The target was a peptidase A2 domain-containing protein: MRHVWVNARIGSVDLSRVIEVKALVDTGATLTVIPRSLANELGLVITGKSRVETGAGVIKVDRSRAWVEVEGRGEVVPVLVSDVIDKVLIGVTTLEVLELEVDPVTGRLRERTLLLY

The starting binder was a nanobody, numbered sequentially along its chain: QVQLVESGGGVVQPGRSLRLSCAASGFTFSRYAMGWYRQAPGKQRELVAMIGTLGYSINYADSVKGRFTISRDNSKNTMYLQMNSLKPEDTAVYYCAARLVRRGGDGEDYWGQGTQVTVSS

Folding the sequences together gives this model.
């Protein structure tokens, strides 16, 4: 899969703190993942832990909520707070909430039409 | 010219309901997080409710949870606040705001002129 980088604004739930970063879109990730240093800078409140499967087994990862804005679309979404990454990873559920998807031809984000079955 | 025009305020008895509207023009409404703020006499302005650009995420002040409902209709460039079970403590001027977040965290907000809500016996 091609690497898809986007500009994203990551912020506190009340938007009192917002930082623009270059983020990697990771459709293999369920939730957006934020480095601990960024979560601390934004003052994100840890709301719990989630179990996450890794190549080395299952670990517990802190969970929070954050404003995530991409392509002028922003919502408060659940996020994971990681001690080991140095980049924001945009997860598939965040793209769905923002009504965005990766265009497989261009490798860029595009507007997603919601499906109702 | 950016305009945010609130309507729907008035004088009501405790326990009754009001619905506020905020009509927006002069900017791309769907690109802004929107909020309702209120200011009672002698108090600082406080956030009442905030809603994301697509309307999926909502945050309420504790004092209004369960009684107030914020919504938006991006096709009509309008935000709403349904205020149920009103109390005298809800008496305030209510302001519509559009939150513009810019690089570096210096957000420029647009504000309406406010609408008075008075809850009294």
């Amino acid at each position: 899969m091609r690497h898809v980088w986007v500009n994203a604004r990551i912020g506190s739930v009340d938007l009192s703190r917002v930082i623009e970063v270059k983020a990697l879109v990771d459709t293999g990730a369920t939730l957006t993942v934020i480095p601990r240093s960024l979560a601390n800078e934004l003052g994100l409140v840890i709301t719990g832990k989630s179990r996450v499967e890794t190549g080395a087994g299952v670990i517990k990862v802190d969970r929070s909520r954050a404003w995530v804005e991409v392509e002028g679309r922003g919502e408060v979404v659940p996020v994971l707070v990681s001690d080991v990454i140095d980049k924001v990873l945009i997860g598939v559920t965040t793209l769905e909430v923002l009504e965005l998807e990766v265009d497989p031809v261009t490798g860029r984000l595009r507007e997603r039409t919601l499906l109702l079955y | 010219q950016v305009q945010l025009v609130e309507s729907g305020g008035g004088v009501v008895q405790p326990g009754r309901s009001l619905r506020l509207s905020c009509a927006a023009s002069g900017f791309t409404f769907s690109r802004y997080a929107m909020g309702w703020y209120r200011q009672a006499p002698g108090k600082q302005r406080e956030l009442v409710a905030m809603i994301g650009t697509l309307g999926y995420s909502i945050n309420y002040a504790d004092s209004v949870k369960g009684r107030f409902t914020i919504s938006r209709d991006n096709s009509k460039n309008t935000m709403y606040l349904q205020m149920n079970s009103l109390k005298p403590e809800d008496t305030a001027v209510y302001y519509c705001a559009a939150r513009l977040v810019r690089r570096g965290g210096d957000g420029e907000d647009y504000w309406g002129q406010g609408t008075q809500v008075t809850v009294s016996s």

All structures and effects on binding described here were predicted by computation, not measured.

The first design carried Y56R in CDR2, and its predicted binding was stronger than that of the start. The binder's Tyr56 had hydrogen-bonded to target Glu99. Arg56 formed a salt bridge with that residue and added a hydrogen bond to the backbone of target Val97, while keeping the earlier packing and the backbone hydrogen bond to target Glu75. A long, positive side chain probably suited this acidic patch. The design became the current lead.

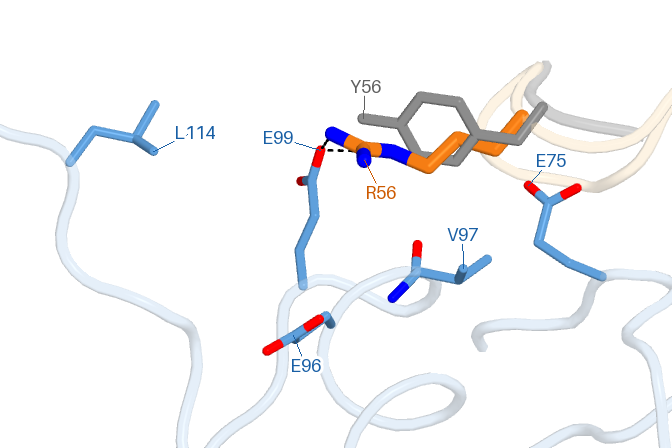
Y56R is shown with the old side chain in gray, the new one in orange, and target Glu75, Glu96, Val97, Glu99 and Leu114 in blue. Each close-up shows one of several predicted models, with close polar atoms joined by dashes; only those that persist from model to model count as bonds in the text.

Adding I58W in CDR2 was predicted to stabilize the complex, and the edit was kept. The binder's Ile58 had only grazed target Arg65, whereas Trp58 made a backbone hydrogen bond to it. Nearby, binder Arg56 gained a hydrogen bond to the backbone of target Glu96, and binder Asn59 settled against target Val13. The tryptophan may therefore have acted by adjusting how the segment sat.

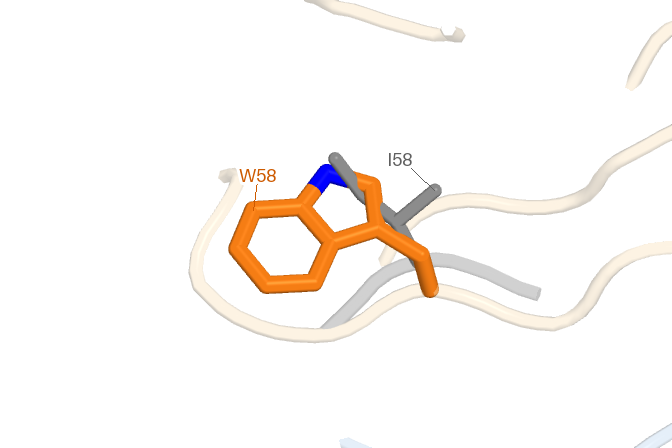
I58W is shown, with no target residue near enough to be drawn.

The CDR1 pair R31T+A33N was far inferior to the current lead by the score and was dropped. Binder Arg31 had rested on target Gly72, and binder Ala33 on target Trp67. The variant could not be placed reliably on the target. A larger, polar asparagine may have fitted poorly against the tryptophan ring, but this design did not separate the two edits.

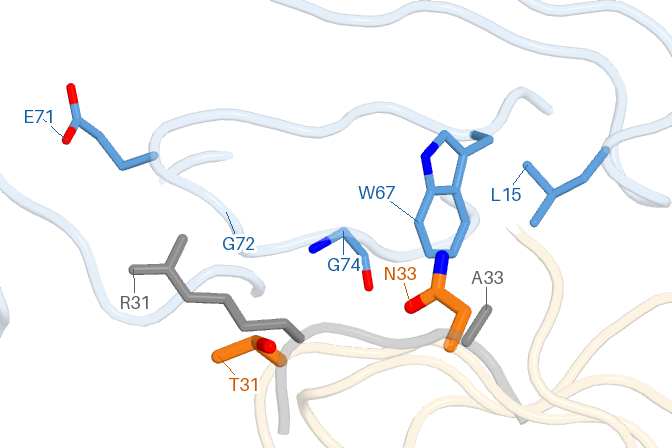
R31T+A33N is laid onto the earlier design's pose, near target Leu15, Trp67, Glu71, Gly72 and Gly74.

With R56A, predicted binding was much weaker, and no dependable pose emerged. Alanine could supply neither the salt bridge to target Glu99 nor the hydrogen bonds that arginine had donated to the backbone of target Glu96 and Val97. Its ranking against both tyrosine and arginine suggested that the position needed reach and a polar tip. The current lead kept Arg56.

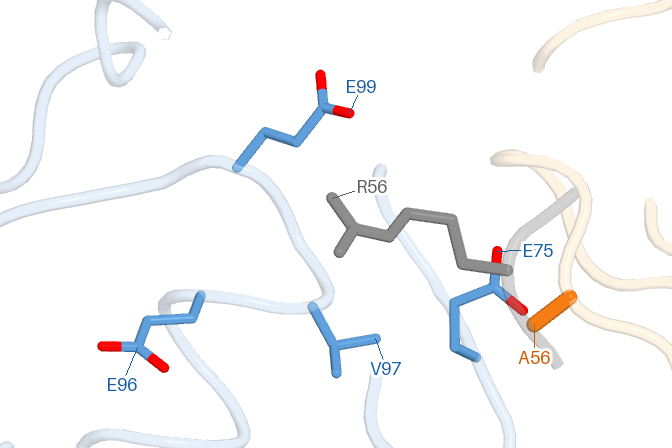
R56A is shown with target Glu75, Glu96, Val97 and Glu99.

G104P in CDR3 left predicted binding about the same. The binder's Gly104 had made no consistent contact, and Pro104 only brushed target Val18, while binder Val101 gained packing against target Trp67. These additions brought no clear benefit, and the edit was not carried forward.

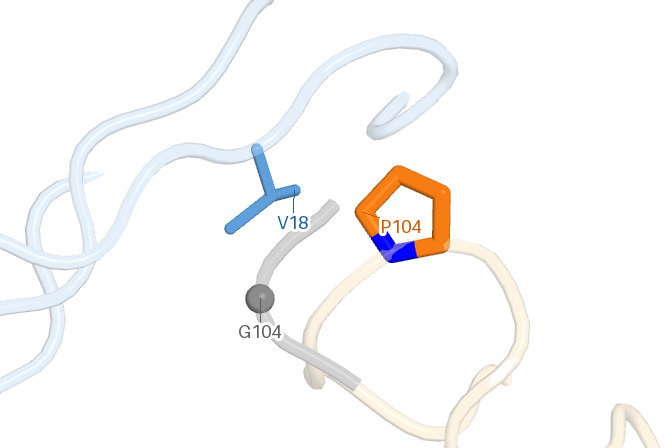
G104P is shown beside target Val18, with the old binder laid onto the new pose.

R31T+E108Y, spanning CDR1 and CDR3, was superior by the score and became the current lead. Binder Thr31 gave up the arginine's contact with target Gly72, while binder Tyr108 lay against target Leu15, where the glutamate had found no lasting partner. Binder Met50 left target Asp14 and gained target Trp67 and Val76. Binder Thr53 exchanged its packing on target Trp67 for a backbone hydrogen bond to target Glu75, against which binder Arg56 no longer packed.

Covering a leucine with an aromatic ring was a plausible source of the gain, although neither edit was tested alone. The tolerance of Thr31 here also made A33N the likelier cause of the earlier CDR1 result.

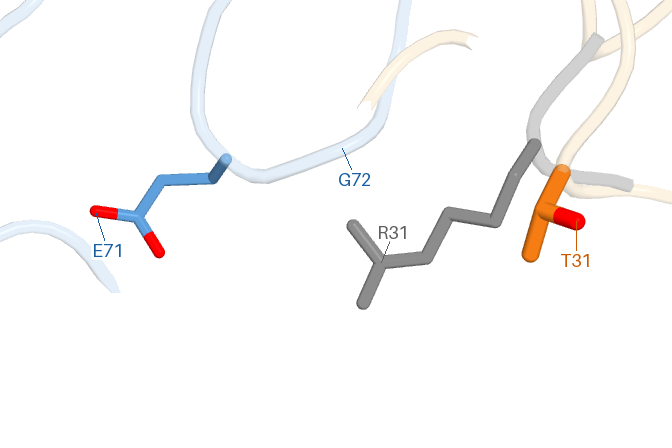
R31T is shown with target Glu71 and Gly72.

M50W+R99G was predicted to destabilize the complex greatly and was set aside. In CDR2, binder Met50 had lain against target Trp67 and Val76. In CDR3, binder Arg99 had packed against target Leu15 and formed a salt bridge with target Glu69. The variant had no trustworthy pose. Crowding by the rigid tryptophan, loss of the arginine's contacts, or both could have been responsible.

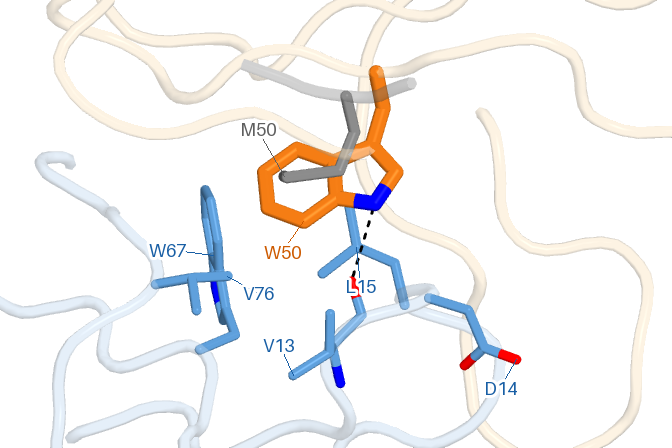
M50W is shown with target Val13, Asp14, Leu15, Trp67 and Val76.

G104P, now made on the lead carrying Thr31 and Tyr108, gave much weaker predicted binding and was rejected. The binder's Gly104 had lightly touched target Arg9, and the proline instead skimmed target Val18. Binder Met50 moved from target Trp67 and Val76 to Asp14, and framework Leu47 of the binder lost its contact with that aspartate. Binder Arg56 and Val101 gained packing on target Glu75 and Leu15, respectively. Since the same edit had been neutral earlier, the cost of stiffening this loop seemed to depend on the surrounding sequence.

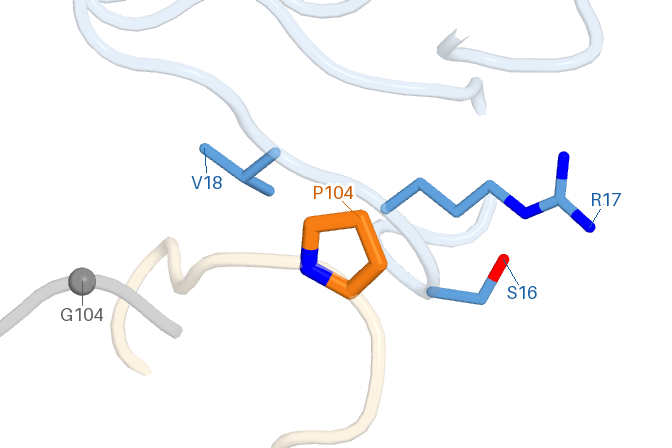
G104P is shown near target Ser16, Arg17 and Val18, with the old binder laid onto the new pose.

The M50R design was far inferior by the score, so methionine stayed. No convincing arrangement of the complex was obtained. Because binder Met50 had faced target Trp67 and Val76, the likely difficulty was placing a charged group against a hydrophobic surface that a flexible, nonpolar side chain had covered.

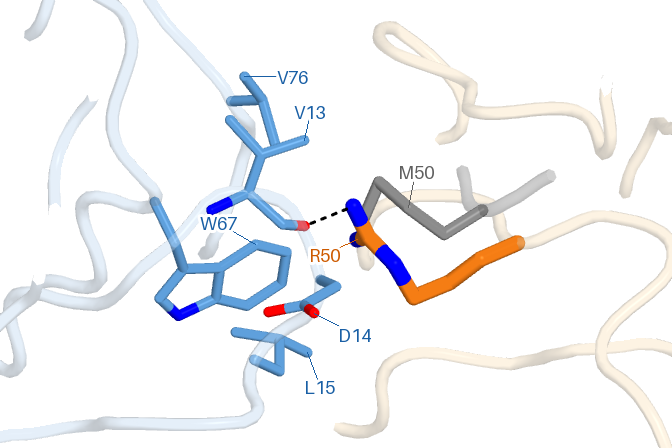
M50R is shown among target Val13, Asp14, Leu15, Trp67 and Val76.

R102L in CDR3 weakened predicted binding and was not kept. Binder Arg102 had made a backbone hydrogen bond to target Arg9, whereas Leu102 lacked that bond and leaned on target Gly72. The hydrophobic side chain may have drawn the loop into a position where the new packing did not repay the lost bond.

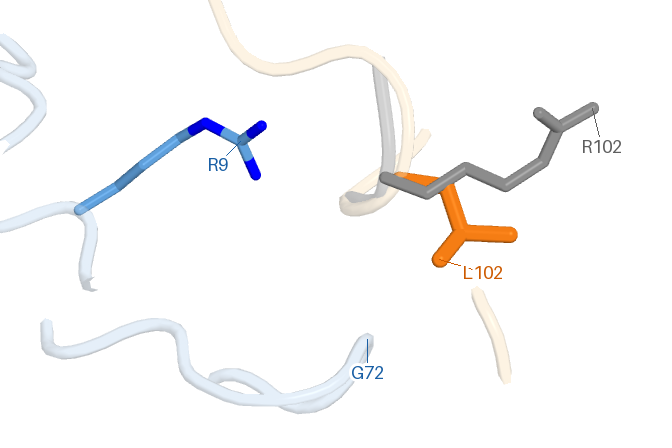
R102L is shown with target Arg9 and Gly72.

R102W+G105M, in the same loop, was predicted to destabilize the complex severely, leaving the current lead unchanged. Binder Trp102 kept the backbone hydrogen bond to target Arg9 and also packed against it, while binder Met105 lost the glycine's faint contact with target Val18. Elsewhere, binder Leu47 and Met50 lost their packing on target Asp14 and Val76, respectively. Binder Thr53 traded its backbone bond to target Glu75 for packing on target Trp67, and binder Arg56 regained packing on that glutamate. The disturbance thus reached beyond CDR3 but could not be assigned to either edit.

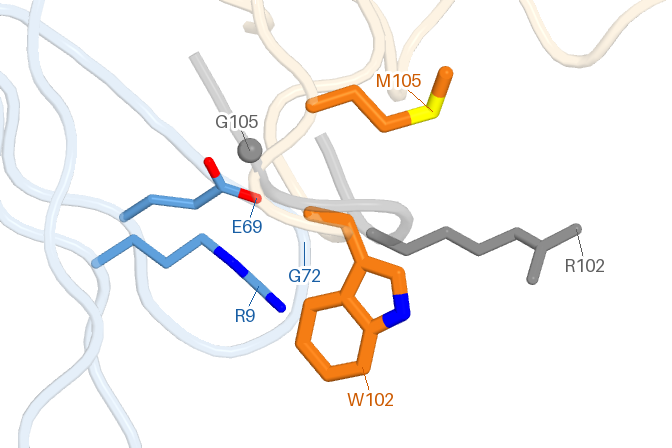
R102W+G105M is shown with target Arg9, Glu69 and Gly72.

With G105F alone, predicted binding was much weaker, and the glycine was retained. Binder Phe105 lost the marginal contact with target Val18 and found no other. Binder Arg99 lost its salt bridge with target Glu69, binder Met50 shifted from target Val76 to Asp14, and binder Thr53 and Arg56 changed as in the preceding design. Both designs with a large residue at position 105 had fared badly, suggesting that the loop relied on the small size or flexibility of glycine.

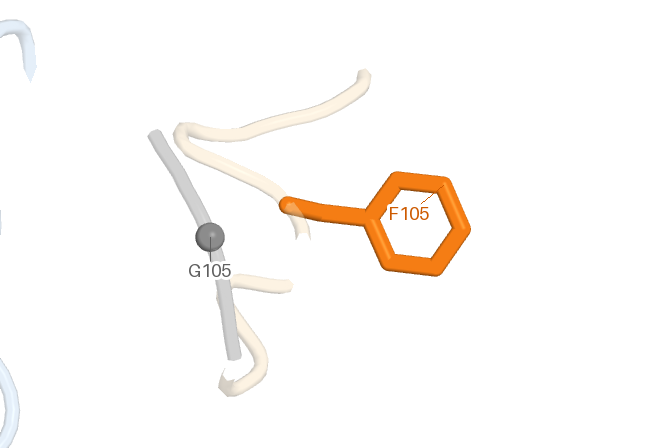
G105F is shown, with no target residue within drawing distance.

T53Q in CDR2 was far inferior to the current lead by the score and was not adopted. Binder Thr53 had hydrogen-bonded to the backbone of target Gly74 through both its main chain and its side chain, and had made a backbone bond to target Glu75. The variant's placement was uncertain. The longer glutamine may have been harder to accommodate so close to the target strand.

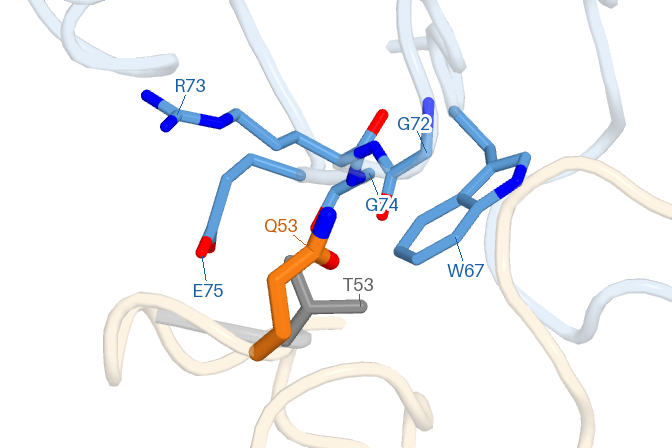
T53Q is laid onto the earlier design's pose, beside target Trp67, Gly72, Arg73, Gly74 and Glu75.

T53G, at the same position, made predicted binding much weaker and gave no reliable pose, so Thr53 remained in the binder. Glycine removed the hydroxyl that had bonded to target Gly74 and probably loosened the backbone paired with that strand. Avoiding bulk was apparently not sufficient at this site.

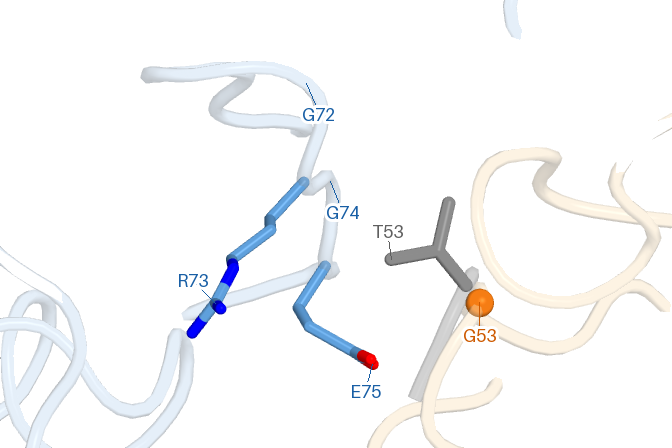
T53G is laid onto the earlier design's pose, beside target Gly72, Arg73, Gly74 and Glu75.

L100D in CDR3 was predicted to stabilize the complex, and this design became the current lead. Neither Leu100 nor Asp100 of the binder touched the target consistently, so the contacts did not explain the gain. An indirect effect on the shape or charge of this arginine-rich loop was possible.

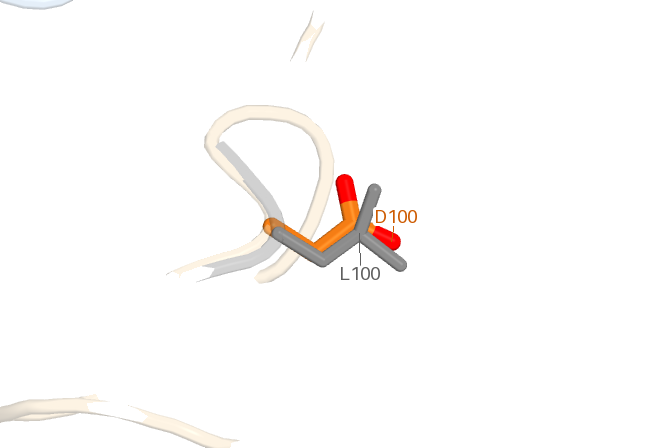
L100D is shown, with no target residue close enough to appear.

T53Q, repeated on the lead carrying Asp100, was inferior by the score and was discarded. This time a pose was obtained, in which binder Gln53 kept the hydrogen bonds to target Gly74 and Glu75 but lacked the threonine's packing against target Arg73. Binder Met50 lost contact with target Leu15, and binder Val101 gained contact with target Trp67. Glutamine could thus supply the polar contacts, and the advantage of threonine probably lay in its compact, branched shape.

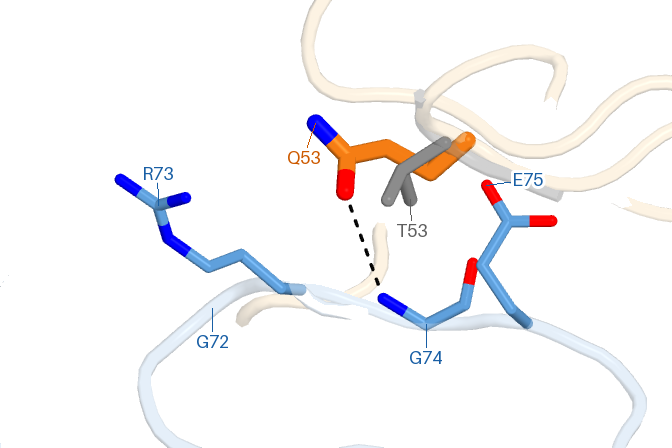
T53Q is shown with target Gly72, Arg73, Gly74 and Glu75.

N59W in CDR2 gave weaker predicted binding than the current lead and was not carried forward. Binder Trp59 still rested on target Val13 but lost the asparagine's hydrogen bond to target Arg65. Binder Gly55 also lost its backbone bond to target Glu75, and binder Arg56 its bonds to the backbone of target Glu96 and Val97. Although binder Val101 gained packing on target Trp67, the bulky ring appeared to have unsettled the polar network along CDR2.

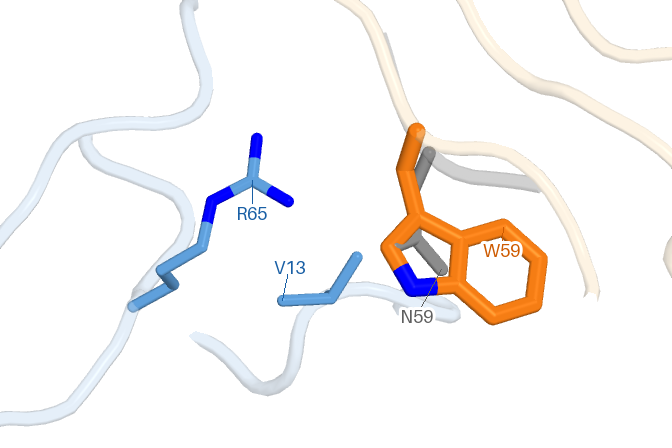
N59W is shown with target Val13 and Arg65.

S57E in CDR2 was predicted to destabilize the complex greatly and was rejected. Binder Ser57 had fitted against target Glu75 and Val76, hydrogen-bonding to the glutamate and to the valine's backbone. The variant could not be positioned with confidence. A longer, negative side chain beside target Glu75 would be expected to bring both crowding and charge repulsion.

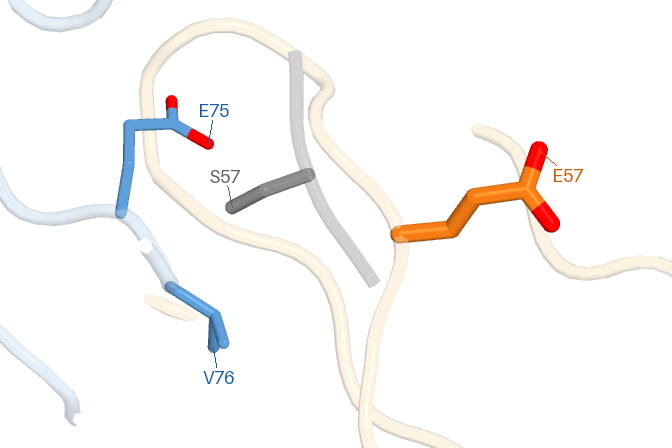
S57E is laid onto the earlier design's pose, next to target Glu75 and Val76.

The best design overall carried R31T+Y56R+I58W+L100D+E108Y. It was far superior to the start by the score, and its interface was predicted with confidence.

Its sequence was: QVQLVESGGGVVQPGRSLRLSCAASGFTFSTYAMGWYRQAPGKQRELVAMIGTLGRSWNYADSVKGRFTISRDNSKNTMYLQMNSLKPEDTAVYYCAARDVRRGGDGYDYWGQGTQVTVSS

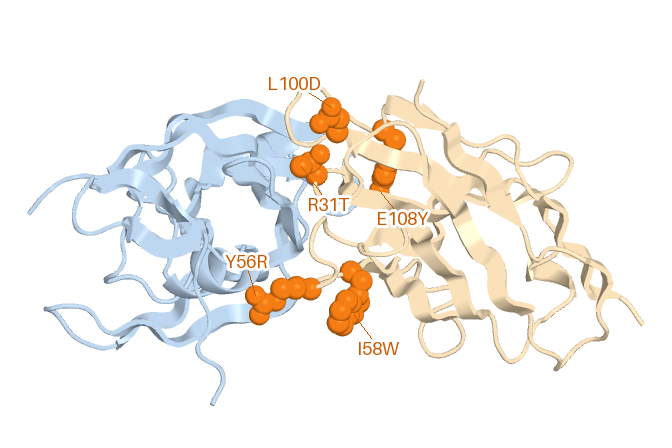
The whole final complex is shown with the target in pale blue, the binder in pale orange, and the side chains that differ from the start as orange spheres.

Overall, the predictions favored a binder whose CDR2 residues 53 to 57 lay closely along the target strand from Arg73 to Val76, with hydrogen bonds centered on target Glu75. That segment did best with small hydroxyl side chains at Thr53 and Ser57 and a long, positive one at Arg56, which reached target Glu99 and the backbone of Glu96 and Val97. Beside it, binder Trp58 and the small, polar Asn59 were preferred near target Arg65. The hydrophobic surface of target Leu15, Trp67 and Val76 was met by the binder's small Ala33, flexible Met50 and aromatic Tyr108, while binder Arg99 combined packing there with a salt bridge to target Glu69. Elsewhere in CDR3, the predictions preferred aspartate at 100 and arginine at 102 over leucine.

The predictions disfavored a positive charge at binder position 50, an acidic residue at 57, truncation at 56, either glutamine or glycine at 53, and bulk at 59 or 105. Proline at 104 was neutral in one background and very costly in another, so they favored keeping both Gly104 and Gly105 in the binder.